The target is the UPF0125 protein BWZ07_01872 from Pseudomonadota, or possibly one domain of it.

Target sequence: MSDSRNLQVEVVYALPDRVWRVPLVLASGSTVGDAVAASGLLDRLEDLANKPLDCGVFSQACSLNRVLQDGDRVEIYRPLLCDPKEVRRERAKR

Starting nanobody, numbered sequentially along the chain: QVQLVESGGGSVQAGGSLRLSCAASGSTDNLVAMGWFRQAPGKEREGVAALRIHGGSTYYANSVKGRFTVSLDNAKNTVYLQMNSLKPEDTALYYCAATRGYPKNLFTPELYEYWGQGTQVTVSA

Structure prediction before any mutation:
Amino acid sequence: MSDSRNLQVEVVYALPDRVWRVPLVLASGSTVGDAVAASGLLDRLEDLANKPLDCGVFSQACSLNRVLQDGDRVEIYRPLLCDPKEVRRERAKR
Amino acid sequence: QVQLVESGGGSVQAGGSLRLSCAASGSTDNLVAMGWFRQAPGKEREGVAALRIHGGSTYYANSVKGRFTVSLDNAKNTVYLQMNSLKPEDTALYYCAATRGYPKNLFTPELYEYWGQGTQVTVSA
């Protein structure tokens, strides 16, 4: 029992017809951004590549620097919550 | 809005070392990647070294592997480039860049939203 300094968290990305769930064990002090990186989902999912990363914990938007708590469920928001054509345009290009 | 300020450039003889710094300020909470690019006269801007802010992965151009080290001080929002065993071909204007997007190729400059003004590194034979 030496894992009291470890967190068990889950990273989730959901579309209307499918969902990815990645359970993780991370060190205490790890952040939302650390969980998303460790999940590998940004590498696996073309929908998320080269786009701003928006996340929340228990359906509340949060900074990537938010420190995780044991049992947190980190949710990657679908980048297409806005018009897909608009998402490609200004801010990402600048 | 993120502002990047480079420092540490200068002139050095071949074999010498320099350490570049890039301090980030403003809305830095959602930055995902930071890196160093360089541009020599008459050449395209090229990636030198980069890191993912979360997870700690670092990436290097083949021409600098083993000589350059990129690192991040999260407490200061500062990325560093330690450049050892410098060669004349390392002479260039070095830029710091940062992005909130997740670049699959960290050396694709079009994916970086924020850029510093550059710091000159000159390596004499």

Every structure and outcome here is computed, and none has experimental support.

## R100K/K104R

With R100K/K104R, the predicted association with the target seems to hold. Both substitutions lie in the binder's CDR3. R100 only grazes the target, whereas K100 makes a backbone hydrogen bond with target L53. K104 already packs against target D43 and A49 and hydrogen-bonds to D43 and N50. Arginine keeps all that, reaches the backbone of L42 and L45, and forms a salt bridge with E46. The added contacts bring no clear gain, so we keep the starting design.

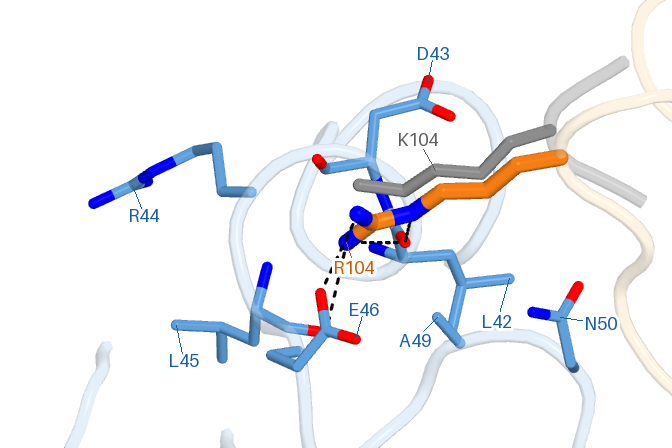
K104R beside target L42, D43, E46, A49 and N50, with the old side chain gray, the new one orange and target residues blue. Here and below, any dashes link polar atoms that lie close in one sampled model; only those that persist from model to model count as bonds in the text.

## D29S/K104R

The bottom line on D29S/K104R is that predicted binding is essentially unaffected. In the binder's CDR1, D29 hydrogen-bonds to target N65, and the shorter serine gives that up. R104 again pairs with target E46. Either both substitutions matter little or they cancel, and we adopt neither.

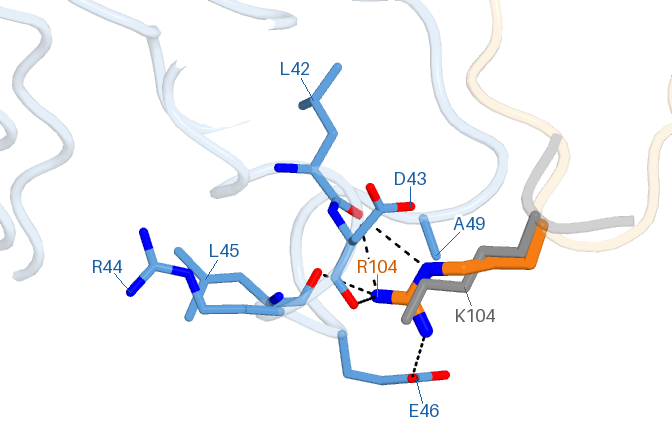
K104R near target L42, D43, L45, E46 and A49.

## Y102K

Due to Y102K, the modelled interaction is severely undermined. In CDR3, Y102 packs against target L42 and D43 and hydrogen-bonds to D43, while its backbone pairs with N50 and K51. The lysine variant has no reliable placement on the target. You might expect lysine to suit an acidic neighbor, but the broad ring with its hydroxyl appears to matter more. Tyrosine stays.

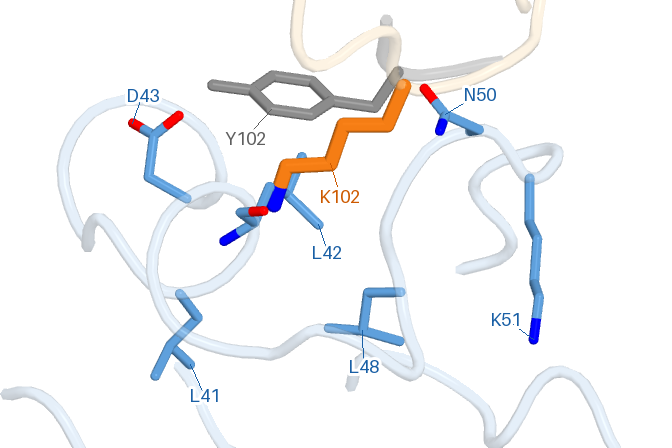
Y102K, with the variant laid onto the earlier design's pose, near target L42, D43, N50 and K51.

## N30M

N30M probably makes a worse binder, according to the prediction. The amide of N30, in CDR1, hydrogen-bonds to the backbone of target L64. Methionine cannot donate that bond, which may be why this variant finds no convincing binding mode. We keep asparagine.

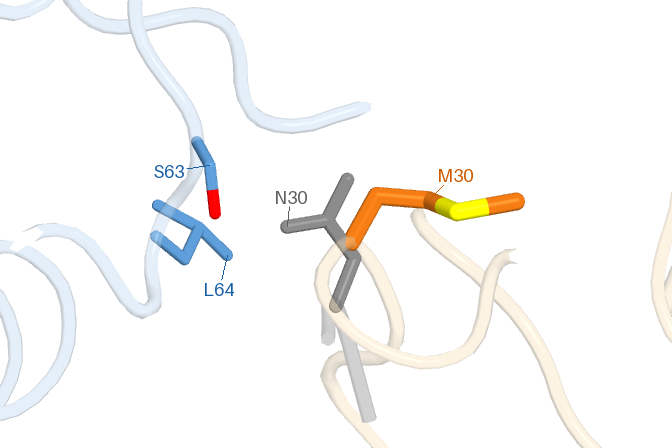
N30M next to target S63 and L64.

## P103Y

With P103Y, the computed association seems to deteriorate. P103 hardly meets target N50, so there is little direct contact to lose, yet the tyrosine variant's position becomes uncertain. Perhaps proline's rigid ring shapes CDR3 for its neighbors Y102 and K104, or perhaps tyrosine is too large. Proline remains.

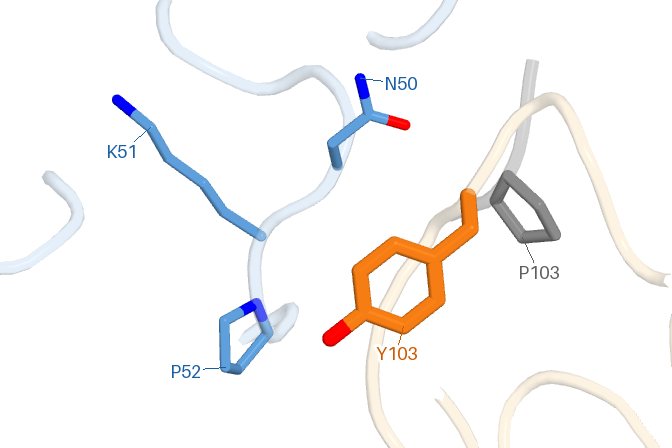
P103Y alongside target N50, K51 and P52.

## G55Y

For G55Y, the bottom line is much poorer predicted binding. G55, in CDR2, just brushes the target helix at D34 and A37. With tyrosine there, no dependable complex emerges. A plausible reading is that the loop passes too close to the helix to accommodate a ring, so we leave the glycine.

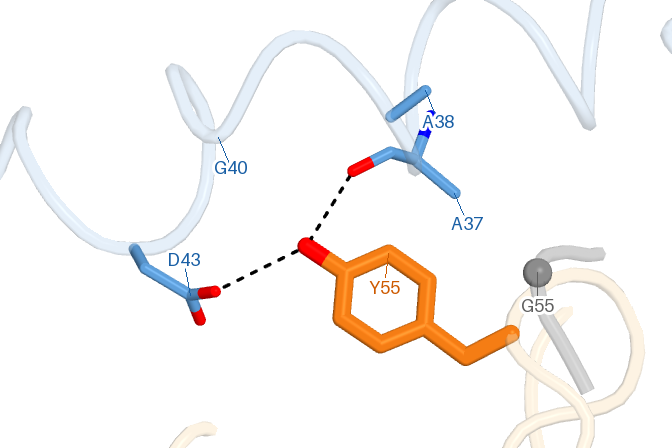
G55Y near target A37, A38, G40 and D43.

## Y112D

Y112D undermines the modelled interaction. This CDR3 tyrosine has no consistent contact with the target, and the aspartate variant cannot be placed with confidence, so the contacts offer no explanation. The ring might support the loop from within the binder. We retain it.

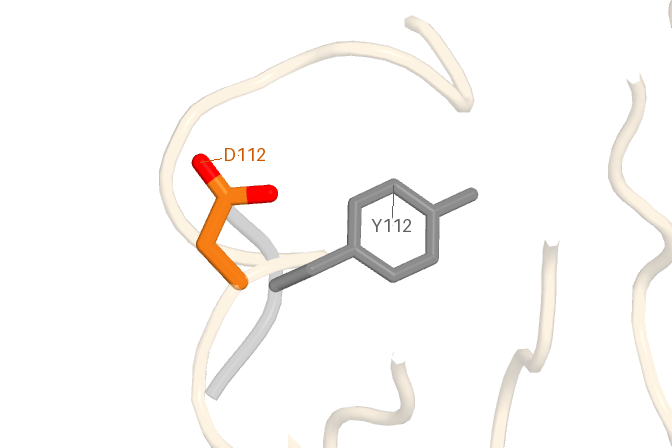
Y112D, with no target residue close enough to be drawn.

## K104T

K104T is probably a neutral change in predicted binding. Threonine loses lysine's contacts with target D43 but still packs against A49, and its backbone still hydrogen-bonds to N50. That suggests neither length nor positive charge is essential here. The starting sequence remains the best design so far.

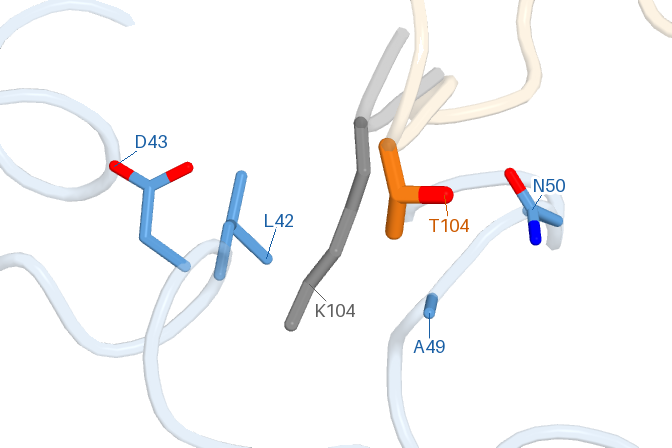
K104T beside target L42, D43, A49 and N50.

## R100G/Y114K

With R100G/Y114K, the predicted association seems to weaken. Neither CDR3 residue does much directly: R100 skims target K51, P52 and L53, and Y114 makes no lasting contact. Still, the variant's placement is unreliable. Glycine could loosen the loop, or losing the ring could remove internal support. We cannot separate the two, and both are dropped.

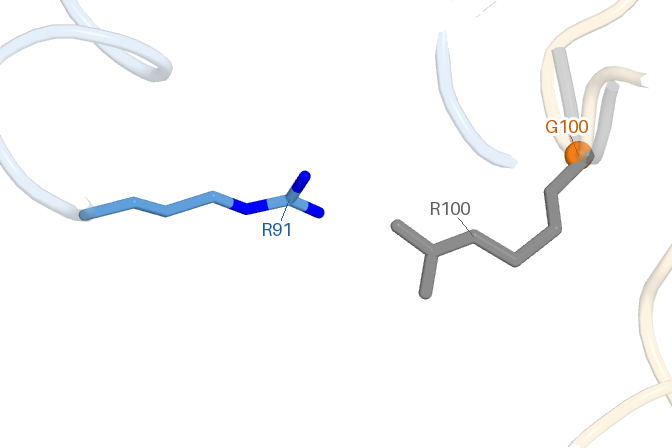
R100G in the vicinity of target R91.

## H54Y/K104R

The bottom line on H54Y/K104R is improved predicted binding. In CDR2, H54 rests against target G33 and L64. The larger tyrosine keeps both, extends to D34 and hydrogen-bonds to N65, bridging a helix and a loop. R104 again makes its E46 salt bridge and its bonds to the target backbone.

Arginine brought no gain in its earlier pairings, which points toward the tyrosine, although H54Y is never tested alone. We carry both forward in the new best design so far.

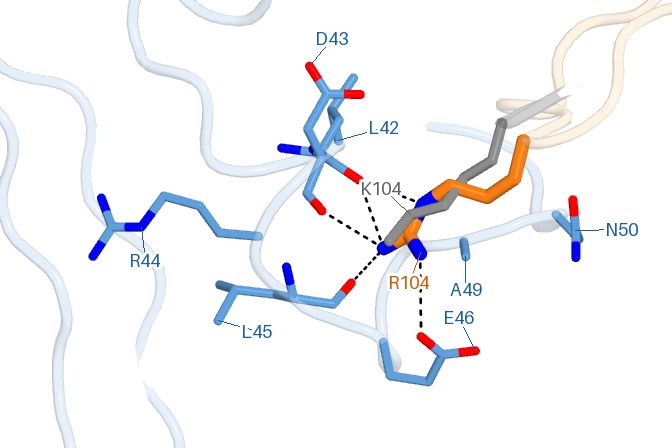
K104R among target L42, D43, L45, E46, A49 and N50.

## G55I

Due to G55I, the computed interaction is badly undermined. The binder's G55 only just reaches target A37, and isoleucine leaves the complex without a trustworthy arrangement. A ring and a branched chain have now both fared poorly here, suggesting either little room or a backbone turn that needs glycine. G55 stays.

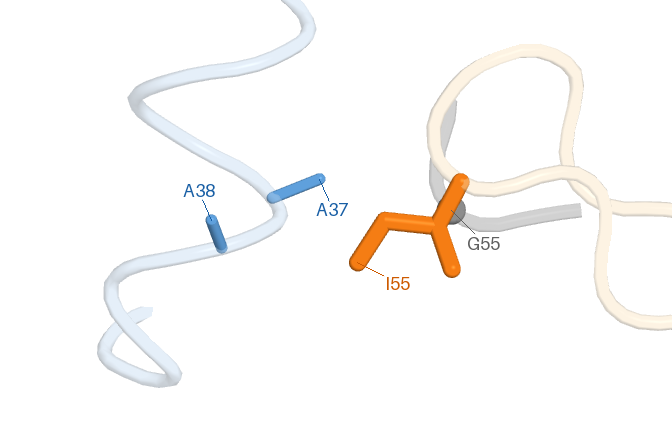
G55I facing target A37 and A38.

## V32L/R100L

V32L/R100L is probably a better binder, as modelled. In CDR1, V32 packs against target L53 alone, whereas the longer leucine reaches both L53 and L64. In CDR3, position 100 trades the backbone hydrogen bond it had been making with target L53 for packing against P52. Both substitutions put nonpolar side chains against nonpolar surface, a likely source of the gain, though we cannot apportion it. This becomes the best design so far.

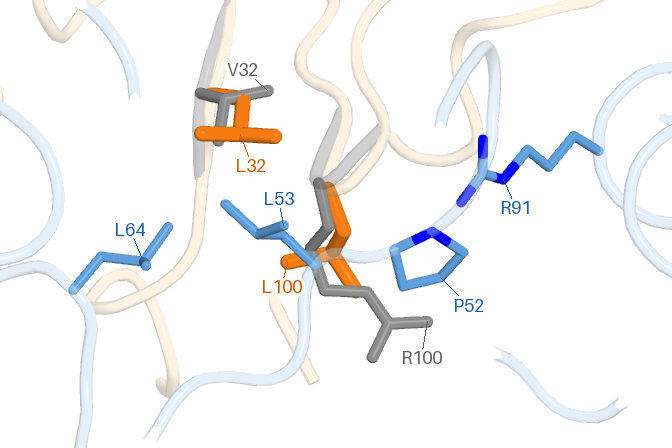
V32L/R100L, with the old binder laid onto the new pose, near target P52, L53, L64 and R91.

## G101N

With G101N, the predicted association seems to improve greatly, and this time a single substitution is responsible. G101, in CDR3, makes only glancing contact with the target. Asparagine packs against target N50 and K51, and the neighboring Y102 recovers the backbone hydrogen bond to K51 that it had at the start. L100 loses its packing on target P52.

Asparagine probably fills a gap and steadies the pairing between the two backbones. We carry it forward.

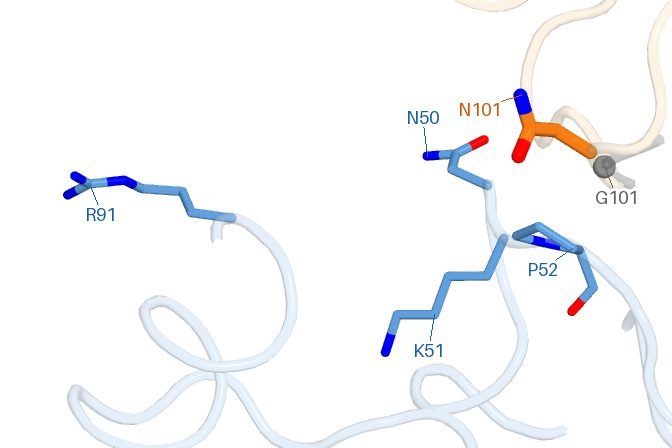
G101N beside target N50, K51, P52 and R91.

## R52K/L100V

For R52K/L100V, the bottom line is poorer predicted binding. The binder's R52, in CDR2, scarcely reaches target D43, while lysine forms a salt bridge with it. V100 packs against target P52, which L100 now only skims. Those look like gains, but the binder's N30 stops packing against target L64. That loss may contribute, though the contacts do not fully explain the decline. Neither substitution is kept.

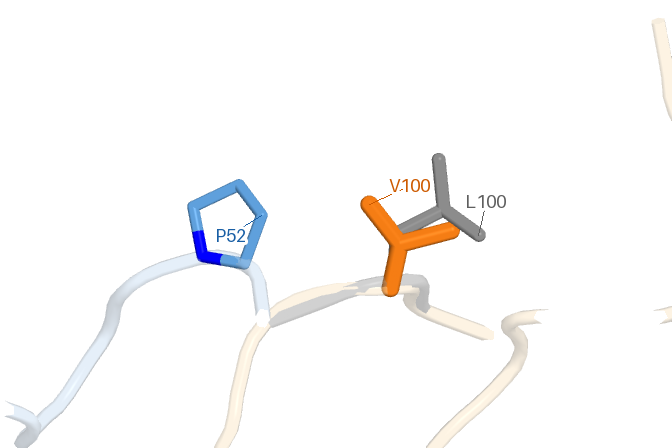
L100V next to target P52.

## D29G/L32Y

Due to D29G/L32Y, the modelled interaction is strongly undermined. In CDR1, D29 packs against target S63 and N65 and hydrogen-bonds to N65; glycine offers only backbone bonds to L64 and N65. Y32 keeps target L53 but exchanges L64 for L42. Elsewhere in the binder, Y54 gains a bond to the N65 backbone, while N30 loses its packing on L64 and Y102 its packing on D43.

The bulky ring, the flexible glycine or both may shift the binder away from its better fit. We keep D29 and L32.

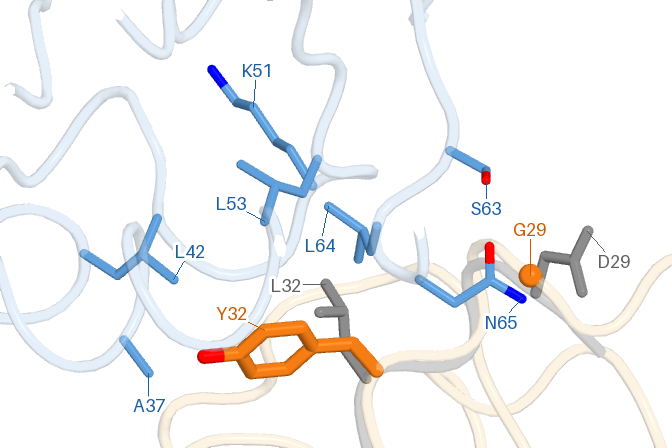
D29G/L32Y near target L42, L53, S63, L64 and N65.

## P103G/R104N

P103G/R104N is probably a much worse binder, by prediction. Glycine, like proline, hardly engages target N50. Asparagine loses arginine's E46 salt bridge, A49 packing and backbone bond to N50, and the binder's L111 also stops packing against N50. Threonine was tolerated at 104 in an earlier background, so charge alone is an unlikely explanation. Removing proline may also unsettle CDR3, but the pair leaves that open. Both are discarded.

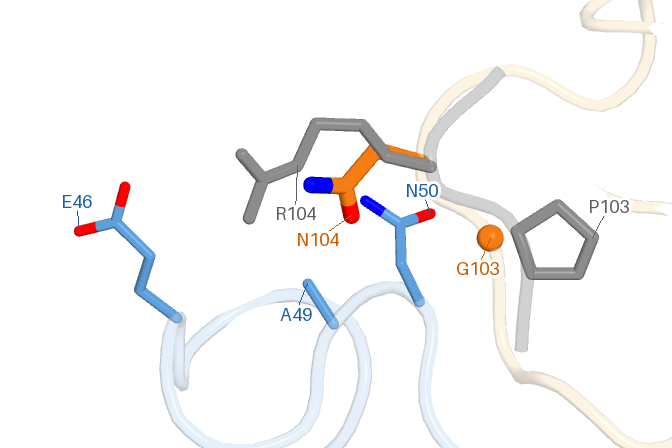
P103G/R104N beside target E46, A49 and N50.

## The resulting design

The best design overall carries V32L/H54Y/R100L/G101N/K104R. It is predicted to bind far better than the starting nanobody, with a confidently modelled interface.

Final sequence: QVQLVESGGGSVQAGGSLRLSCAASGSTDNLLAMGWFRQAPGKEREGVAALRIYGGSTYYANSVKGRFTVSLDNAKNTVYLQMNSLKPEDTALYYCAATLNYPRNLFTPELYEYWGQGTQVTVSA

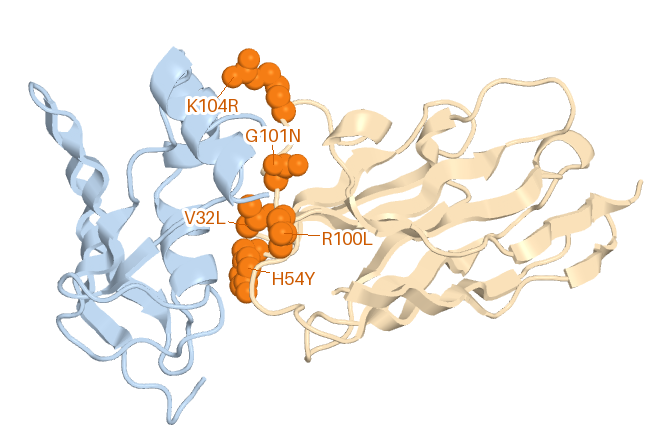
The whole final complex, with the target pale blue, the binder pale orange and side chains that differ from the start as orange spheres.

So what does this target want from a binder? Around target L42, D43 and the A49 to K51 loop, the predictions favor a closely fitted CDR3. Asparagine at binder position 101 gives the clearest single gain, and tyrosine at 102 supplies both packing and hydrogen bonds. Position 104 accepts arginine, lysine or threonine, each touching A49 and able to bond to N50 through its backbone. L111 also rests against N50. Leucine at 100 is carried along, but makes little contact in the end.

Around target L53, L64 and N65, the predictions favor polar D29 and N30 for hydrogen bonds, a medium-sized nonpolar leucine at 32, and a tyrosine at 54 that spans from L64 to the G33 and D34 helix.

They disfavor bulk at binder position 55, lysine at 102 and methionine at 30, and they caution against replacing P103 or Y112, however little those residues touch the target. An added salt bridge is no guarantee of better predicted binding: the gains here accompany closer packing that leaves the main contacts in place.